Interviewer: The target is a cystatin domain-containing protein from Actinopteri, a group of ray-finned fishes: MLLLFSGLCLCSIVSCQRYTSVPGSPYNISTDNKGVLKAVLHGAYSFNNQTNDAFLFKPSAIEKAERQLVKGFKYILEVDLSRTVCLKKRHKEADLANCKFQPDGLLQQTFHCDFEVWTMPWLRFMKTTYFVCSPSD

The starting design is an antibody Fv, numbered sequentially along each chain: VH: QVQLQQPGAELVQPGTSVRLSCKASGYKFTLKKFHWVKQRPGQGLEWIGEIDSTDGKANYNEKFKTKATLTVDKSSSTAYMQLSSLTSEDSAVYYCTRRFIFYQQSVYWGQGTLVTVSA VL: DIQMTQSPASLSASVGETVTITCRASGNGDTYNAWYQQKQGKSPQLLVYNDYYLADGVPSRFSGSESGTQYSLKINSLQPEDFGSYYCQHSEGGTWTFGSGTKLELK

Here is the predicted structure of the unmutated complex.
Amino acid sequence: MLLLFSGLCLCSIVSCQRYTSVPGSPYNISTDNKGVLKAVLHGAYSFNNQTNDAFLFKPSAIEKAERQLVKGFKYILEVDLSRTVCLKKRHKEADLANCKFQPDGLLQQTFHCDFEVWTMPWLRFMKTTYFVCSPSD
Amino acid sequence: QVQLQQPGAELVQPGTSVRLSCKASGYKFTLKKFHWVKQRPGQGLEWIGEIDSTDGKANYNEKFKTKATLTVDKSSSTAYMQLSSLTSEDSAVYYCTRRFIFYQQSVYWGQGTLVTVSA
Amino acid sequence: DIQMTQSPASLSASVGETVTITCRASGNGDTYNAWYQQKQGKSPQLLVYNDYYLADGVPSRFSGSESGTQYSLKINSLQPEDFGSYYCQHSEGGTWTFGSGTKLELK
Repeated sequence: MLLLFSGLCLCSIVSCQRYTSVPGSPYNISTDNKGVLKAVLHGAYSFNNQTNDAFLFKPSAIEKAERQLVKGFKYILEVDLSRTVCLKKRHKEADLANCKFQPDGLLQQTFHCDFEVWTMPWLRFMKTTYFVCSPSD
Repeated sequence: QVQLQQPGAELVQPGTSVRLSCKASGYKFTLKKFHWVKQRPGQGLEWIGEIDSTDGKANYNEKFKTKATLTVDKSSSTAYMQLSSLTSEDSAVYYCTRRFIFYQQSVYWGQGTLVTVSA
Repeated sequence: DIQMTQSPASLSASVGETVTITCRASGNGDTYNAWYQQKQGKSPQLLVYNDYYLADGVPSRFSGSESGTQYSLKINSLQPEDFGSYYCQHSEGGTWTFGSGTKLELK
């Protein structure tokens, strides 16, 4: 049971994809996965904590999710965040589930975000290690 | 309030095709995917597929891959499903629906279109 | 694809009784379960999402629970409007799988 660690891909055919040289390479994971959904929410909390908008933003779509085995898991996420009707100064992040999205109009805003979220579940540890967001509408 | 409007019934001939519509009104810009579900009389719910209204990408249950074709018209906020080569096995109610994402507490369902394939 | 086993297929009960419907999903318990109610001649309506949480307007006599890959819907003190069909549902990779359904009938 000796796997090549060096990342050598010598196959010219489909079987090459079977033996990657990079331990813990990212792979596609369902956007319905519980771990993905928890990581997306954590990313949204980080966005809200680090931005100056008057309202809370909440996930409105998950476009893509990858998971990478590291020390724990790293989630690599492509997520839309949309402004809610909940003012930050009147609401805690725990209230986000109950926040309705802004209707179409002047206050409507969506960001397309790339998040990386690292978790070690056995330590109950989760951290958004990176995000970048841009307006999508 | 988001509503999904479907025609009530379609009476069609075997061997023909039919195109079912699902028009979203009160659409929230963040609800991007339409799903289609089949229910034959007295039977359970069967997922047909989904389509992303933003890029037109569809994902199908393998059972329906040659039977159903999903499309969208973004300008009219309408999703379509074409059913081909109709047989009596295709007589059913067809629902369109939109997925709940995270903490949102509701899934929006159309009222369904009853397709009757008669000889 | 997730395979779903829902039981019982039918259930007869009286108003005021407590009933439990179960659903087992394949896999390792890393997808959320939902429960739907469908009354005769109507569209399905969401009852429970994310294993435990009640949808808007659902009475507190409904509750969802989870143990590993088994999911349960409990209805305390049945009311006349609770009779109908119930379906569990999981989603993975955008693919939806419904349980086979439970028809809850008045005894």

How does it sit?

Designer: All structures and binding effects here are computed predictions, not measurements. In CDR-H3, VH F102 and Y103 lie against a hydrophobic patch formed by the target's helix residues L37, V40 and L41 and strand residues P59 and I62. VH K32 forms salt bridges with target E63 and D80, while VH D52 sits near the like-charged E63. VH R99 and CDR-L3 hold the target's loop residue D32, and VL D51 and D56 pair with target K34 and K100, respectively.

Interviewer: The first trial combines VH T30S and F102V. In CDR-H1, T30 rests on target S60, while F102 covers target L37, V40, P59 and I62. What happens?

Designer: The modelled interaction gets stronger, and this becomes the baseline. VH S30 now meets target F101, and VH V102 keeps the patch except for V40. A compact hydrophobic side chain may fit more easily there, though either change could be responsible.

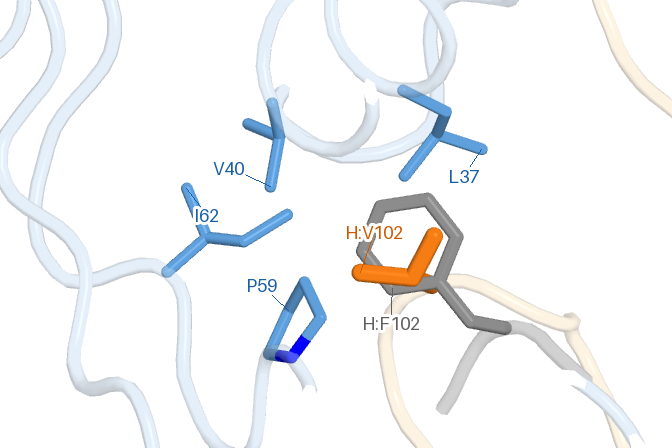
VH F102V beside target L37, V40, P59 and I62, with the old side chain gray, the new one orange and target residues blue. Each close-up shows one of several predicted models, with close polar atoms joined by dashes; only those that persist from model to model count as bonds in the text.

Interviewer: What about VH F100D, in CDR-H3? The phenylalanine lies against the target's loop residue F101.

Designer: The modelled interaction becomes far weaker, and the complex has no reliable predicted arrangement. Replacing a ring with a charged carboxylate probably removes hydrophobic packing that helps seat the loop.

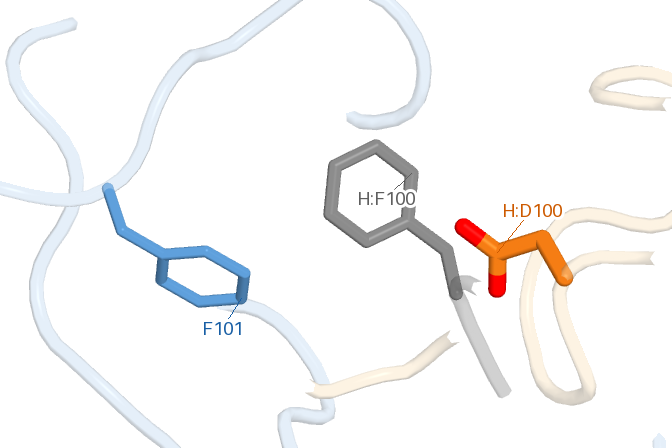
VH F100D with target F101.

Interviewer: And VH F29Y, where the ring touches target S82 and Q108?

Designer: That weakens the modelled interaction. The tyrosine keeps those partners, reaches target F101 and Q102, and hydrogen-bonds to the Q102 backbone. The added contacts don't explain the loss.

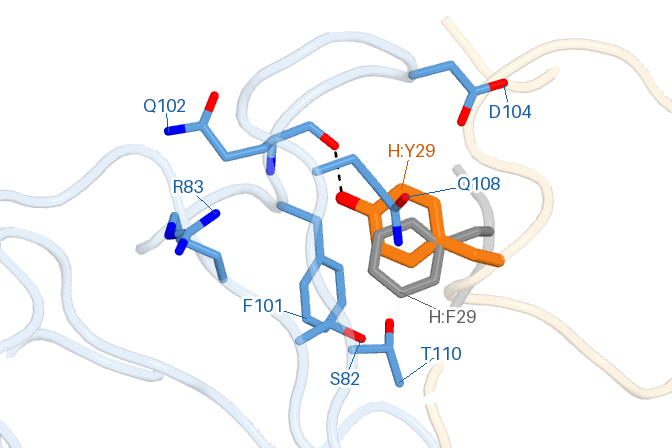
VH F29Y among target S82, F101, Q102 and Q108.

Interviewer: Next come VH S30D and VL E92Q. The serine touches target F101, and the glutamate's backbone hydrogen-bonds to target D32.

Designer: The modelled interaction is weaker with this pair. VL Q92 keeps the backbone bond, but VH D30 has no lasting target contact. A charge may be unwelcome beside the target's aromatic ring, although the changes aren't separated.

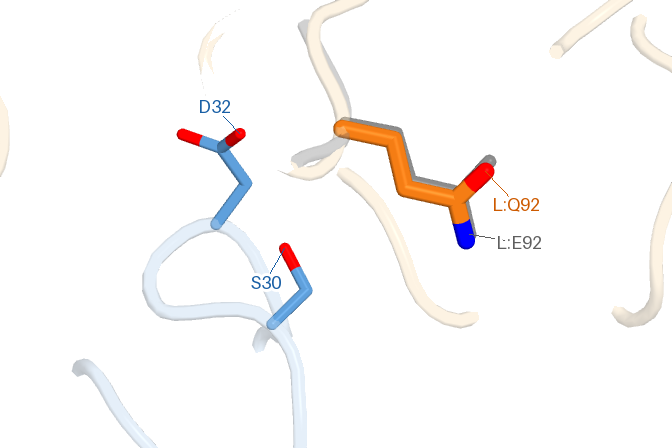
VL E92Q near target S30 and D32.

Interviewer: VH Y103 rests on target L41, K58 and A97. How does Y103T fare?

Designer: It gives a weaker modelled interaction. Threonine still touches target K58 and A97 but loses L41, so it is probably too short to reach the helix.

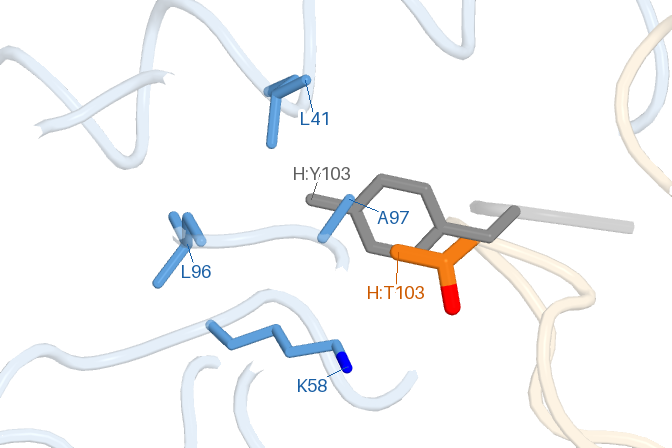
VH Y103T with target L41, K58 and A97.

Interviewer: Take VH K28D with VL Y32H. The lysine has no persistent target contact, and the tyrosine, in CDR-L1, lies on target K34 and L37.

Designer: The modelled interaction weakens sharply, leaving no dependable placement to inspect. A smaller, more polar histidine may cover the helix poorly, but the charge reversal at VH 28 could also matter.

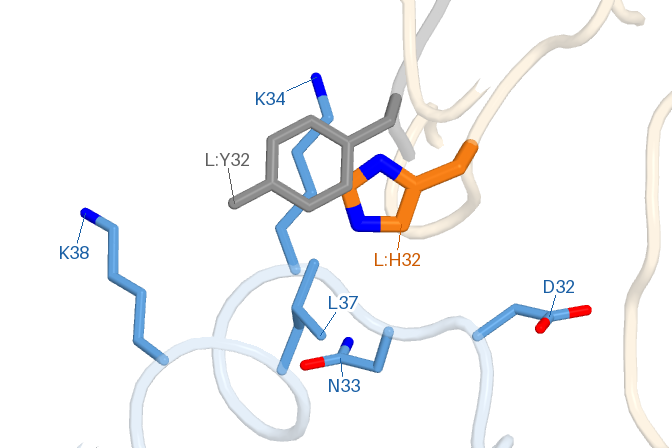
VL Y32H near target K34, L37 and K38.

Interviewer: Now VH Y27K, K28I and F100W together. The first two positions make no consistent contact, and the third touches target F101.

Designer: The result is a weaker modelled interaction. VH K27 reaches target P103, and VH I28 finds no partner. VH W100 leaves target F101 for K58, P59 and A97, hydrogen-bonding to the P59 backbone, while VH Y103 loses target K58. The larger ring may crowd its neighbour, though it isn't tried alone.

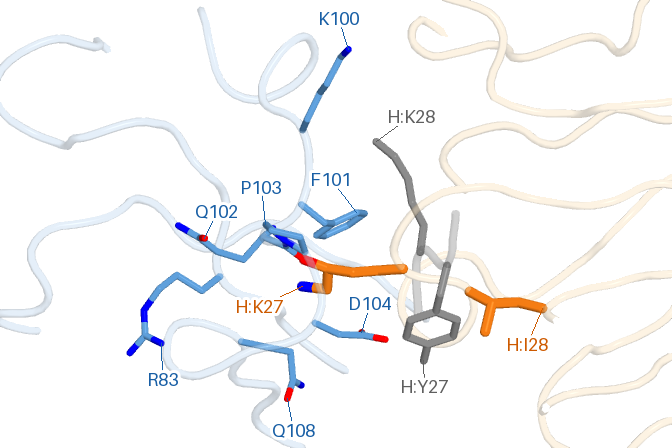
VH Y27K and K28I near target F101, Q102, P103 and D104.

Interviewer: What of VH R99Y with VL D51S and G93K? VH R99 forms a salt bridge with target D32, VL D51 forms one with target K34, and the VL G93 backbone bonds to target S30 and D32.

Designer: The modelled interaction is much weaker, and the binder's position becomes uncertain. Removing the charges behind those salt bridges is a plausible cause, but the blame can't be divided among the changes.

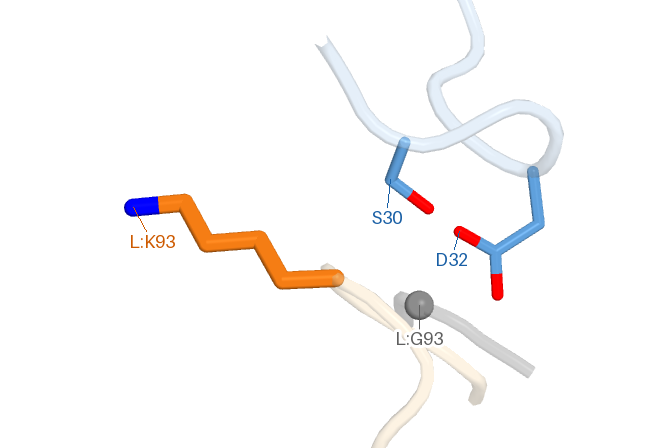
VL G93K beside target S30 and D32.

Interviewer: Another trial brings VH F29S, S30V and S106F. F29 touches target S82 and Q108, S30 touches target F101, and S106, in CDR-H3, has no regular partner.

Designer: Together they strengthen the modelled interaction and form the new baseline. VH S29 hydrogen-bonds to target Q108, VH V30 nestles against target S82, F101 and Q108, and VH F106 stays out of contact. The backbones of VH Y27 and K28 gain bonds to target D104, while VL E92 and G93 lose their backbone bonds. Shedding the ring may let CDR-H1 settle closer, with valine supplying the packing, but no single change can be credited.

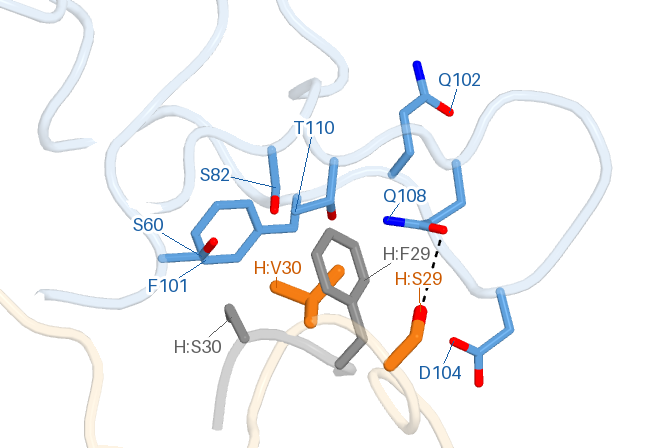
VH S30V and F29S with target S82, F101, D104 and Q108.

Interviewer: How about VH F100Y and VL T31A? The old residues touch target F101 and D32, respectively.

Designer: Here the modelled interaction gets weaker. VH Y100 keeps target F101 and adds K58, while VL A31 leaves target D32 and only grazes K34. Elsewhere, VH L31 packs against target F101, and VL D56 gains a backbone bond with target N98. The added hydroxyl or the lost threonine contact might outweigh those gains.

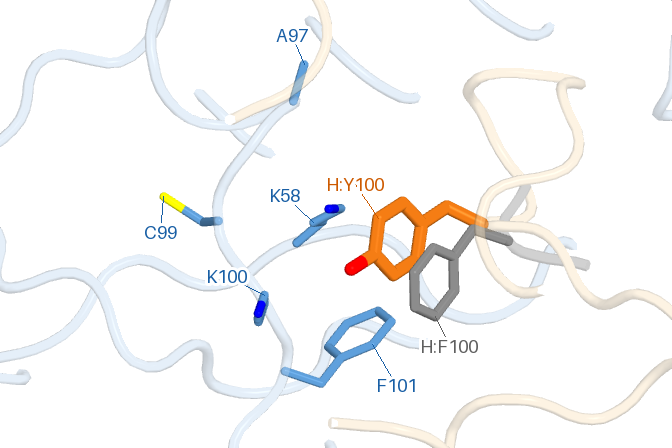
VH F100Y near target K58, K100 and F101.

Interviewer: In CDR-H1, VH L31 just brushes target F101, and VH K32 pairs with target E63 and D80. What do L31W and K32R do?

Designer: They make the modelled interaction far weaker. VH W31 lies on target F101, and VH R32 keeps the salt bridges and adds target A61, while VH K28 stops packing against target D104. The extra bulk may strain the loop, but the contacts don't account for so large a drop.

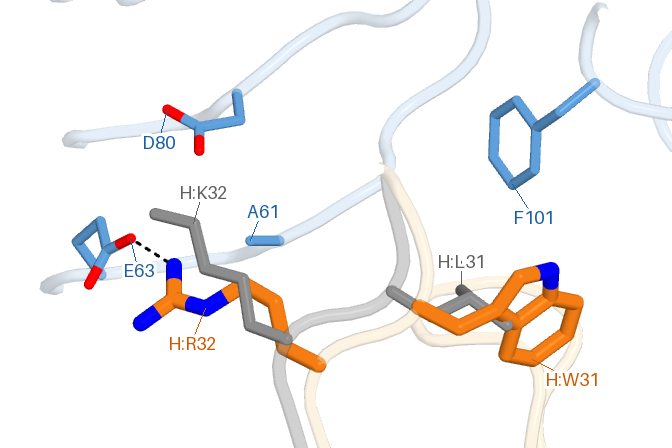
VH K32R and L31W with target A61, E63, D80 and F101.

Interviewer: VH I101, in CDR-H3, lies along the target strand from P59 to I62. What comes of I101G?

Designer: The modelled interaction gets stronger, and the change joins the baseline. Glycine only skims target P59, S60 and F101. However, VH F100 gains target K100, and VH V102 packs against target L37 and A61, though VH Y103 loses target K58 and A97. Glycine's small size and backbone freedom probably let its neighbours seat better.

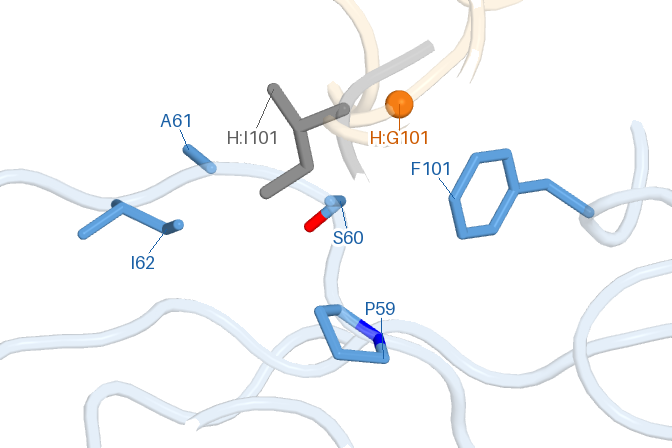
VH I101G beside target P59, S60, A61, I62 and F101.

Interviewer: Consider VH K28T and A58T with VL G93E. VH K28 touches target D104 and bonds to it through the backbone, VH A58 in CDR-H2 has no stable contact, and VL G93 grazes target S30.

Designer: The modelled interaction is about the same, so the baseline stays. VH T28 keeps the backbone bond and adds a side-chain hydrogen bond to target D104, and VH Y103 packs against target L41. VH T58 and VL E93 add no contacts, perhaps because they lie outside the close-fitting region.

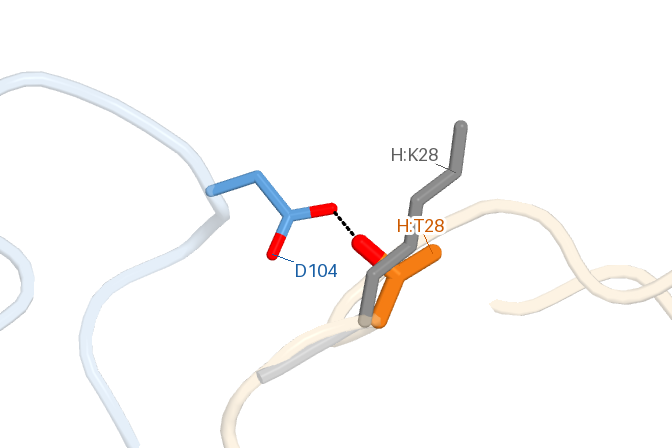
VH K28T with target D104.

Interviewer: Then VH G26N, S29N and Y103L? G26 brushes target D104, and S29 bonds to target Q108. Y103 touches target L37 and P59 and hydrogen-bonds to the backbones of target L37 and L41.

Designer: The modelled interaction hardly shifts, and none is kept. VH N26 touches target P103 and bonds to the D104 backbone, while VH N29 gives up target Q108. VH L103 covers target L41, K58, P59 and A97, and VL D56 loses its salt bridge. Gains and losses may cancel, with leucine reaching the helix that threonine missed.

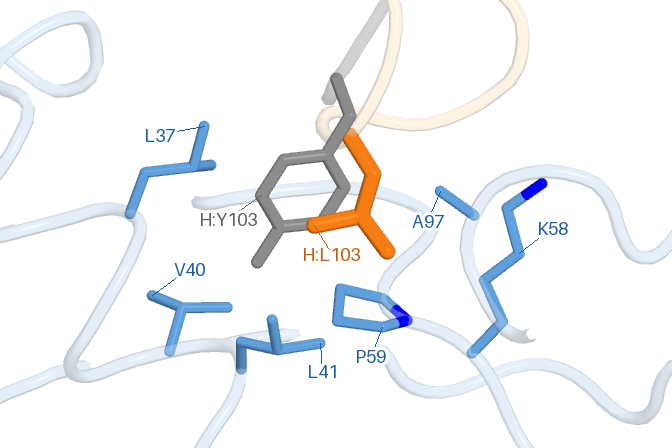
VH Y103L among target L37, L41, K58, P59 and A97.

Interviewer: What about VH Q104T with VL G93E? The glutamine, in CDR-H3, has no firm contact, and the glycine skims target S30.

Designer: There is no appreciable change in the modelled interaction. The contacts stay as they were, suggesting that neither side chain does much at the interface.

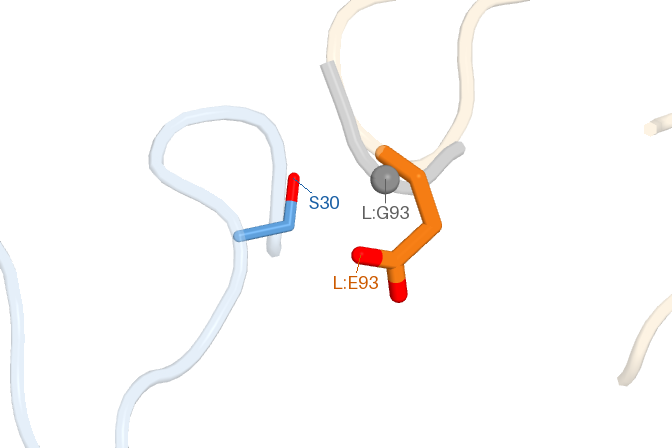
VL G93E beside target S30.

Interviewer: And just VH K28T with VL G93E, where the old residues meet target D104 and, lightly, S30?

Designer: The modelled interaction holds about level. VH T28 again hydrogen-bonds to target D104 through backbone and side chain, and VL E93 remains marginal, apparently with no net benefit.

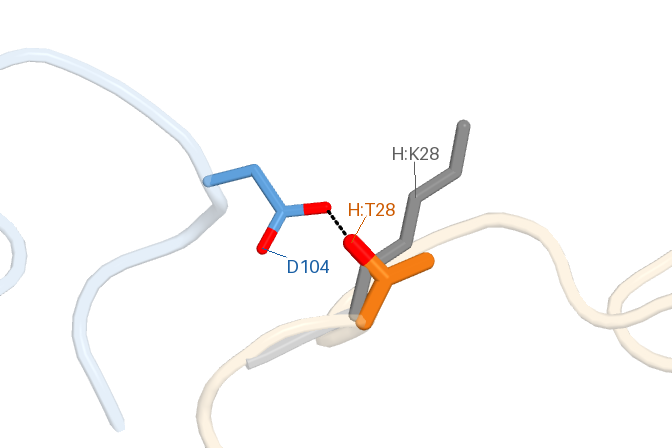
VH K28T next to target D104.

Interviewer: What does VH K28T do alone, replacing the lysine that lies against target D104?

Designer: It leaves the modelled interaction essentially unchanged and isn't kept. Threonine's hydrogen bond may simply make up for the lysine's packing, while the backbone bond persists with either residue.

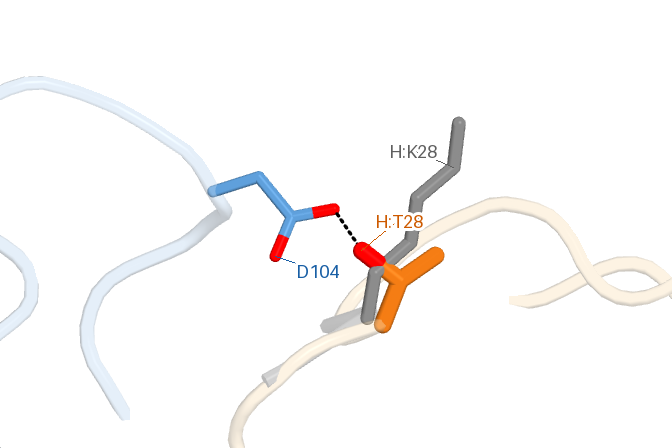
VH K28T and target D104.

Interviewer: Which design comes out best overall?

Designer: The one carrying VH F29S, T30V, I101G, F102V and S106F, with VL unchanged. Its modelled interaction is far stronger than the starting design's, and its interface is predicted with confidence: VH: QVQLQQPGAELVQPGTSVRLSCKASGYKSVLKKFHWVKQRPGQGLEWIGEIDSTDGKANYNEKFKTKATLTVDKSSSTAYMQLSSLTSEDSAVYYCTRRFGVYQQFVYWGQGTLVTVSA VL: DIQMTQSPASLSASVGETVTITCRASGNGDTYNAWYQQKQGKSPQLLVYNDYYLADGVPSRFSGSESGTQYSLKINSLQPEDFGSYYCQHSEGGTWTFGSGTKLELK

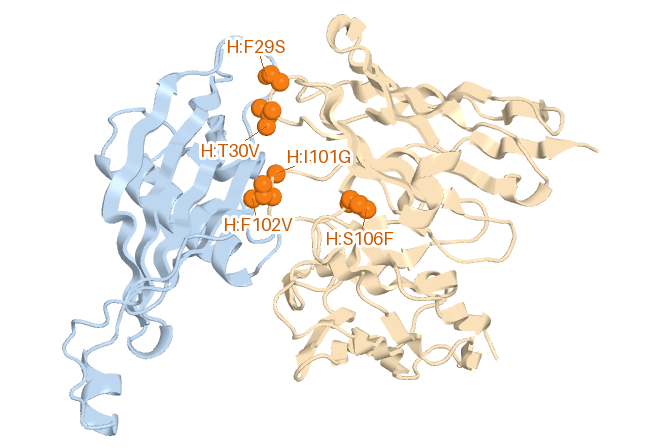
The final complex, with the target pale blue, the binder pale orange and side chains that differ from the start as orange spheres.

Interviewer: So what does this target want from a binder?

Designer: The predictions favor a CDR-H3 with phenylalanine at VH 100 against target F101, glycine at VH 101, and a compact hydrophobic valine at VH 102 between helix and strand. VH 103 needs enough reach for the helix, as tyrosine and apparently leucine have.

In CDR-H1, they favor a small polar residue at VH 29 beside valine at VH 30, with the backbone of VH 27 and 28 meeting target D104. Around these, the best design keeps VL Y32 on the helix and complementary charges: VH K32 for target E63 and D80, VH R99 for target D32, and VL D51 and D56 for target K34 and K100.

They argue against aspartate at VH 100, tyrosine at VH 29 and threonine at VH 103. Less certainly, since the changes come in groups, they discourage added bulk at VH 31, 32 and 100, aspartate at VH 30, and removing the charges at VH 99 and VL 51. Extra contacts alone don't ensure stronger predicted binding, and a smaller residue can do more by making room for its neighbours.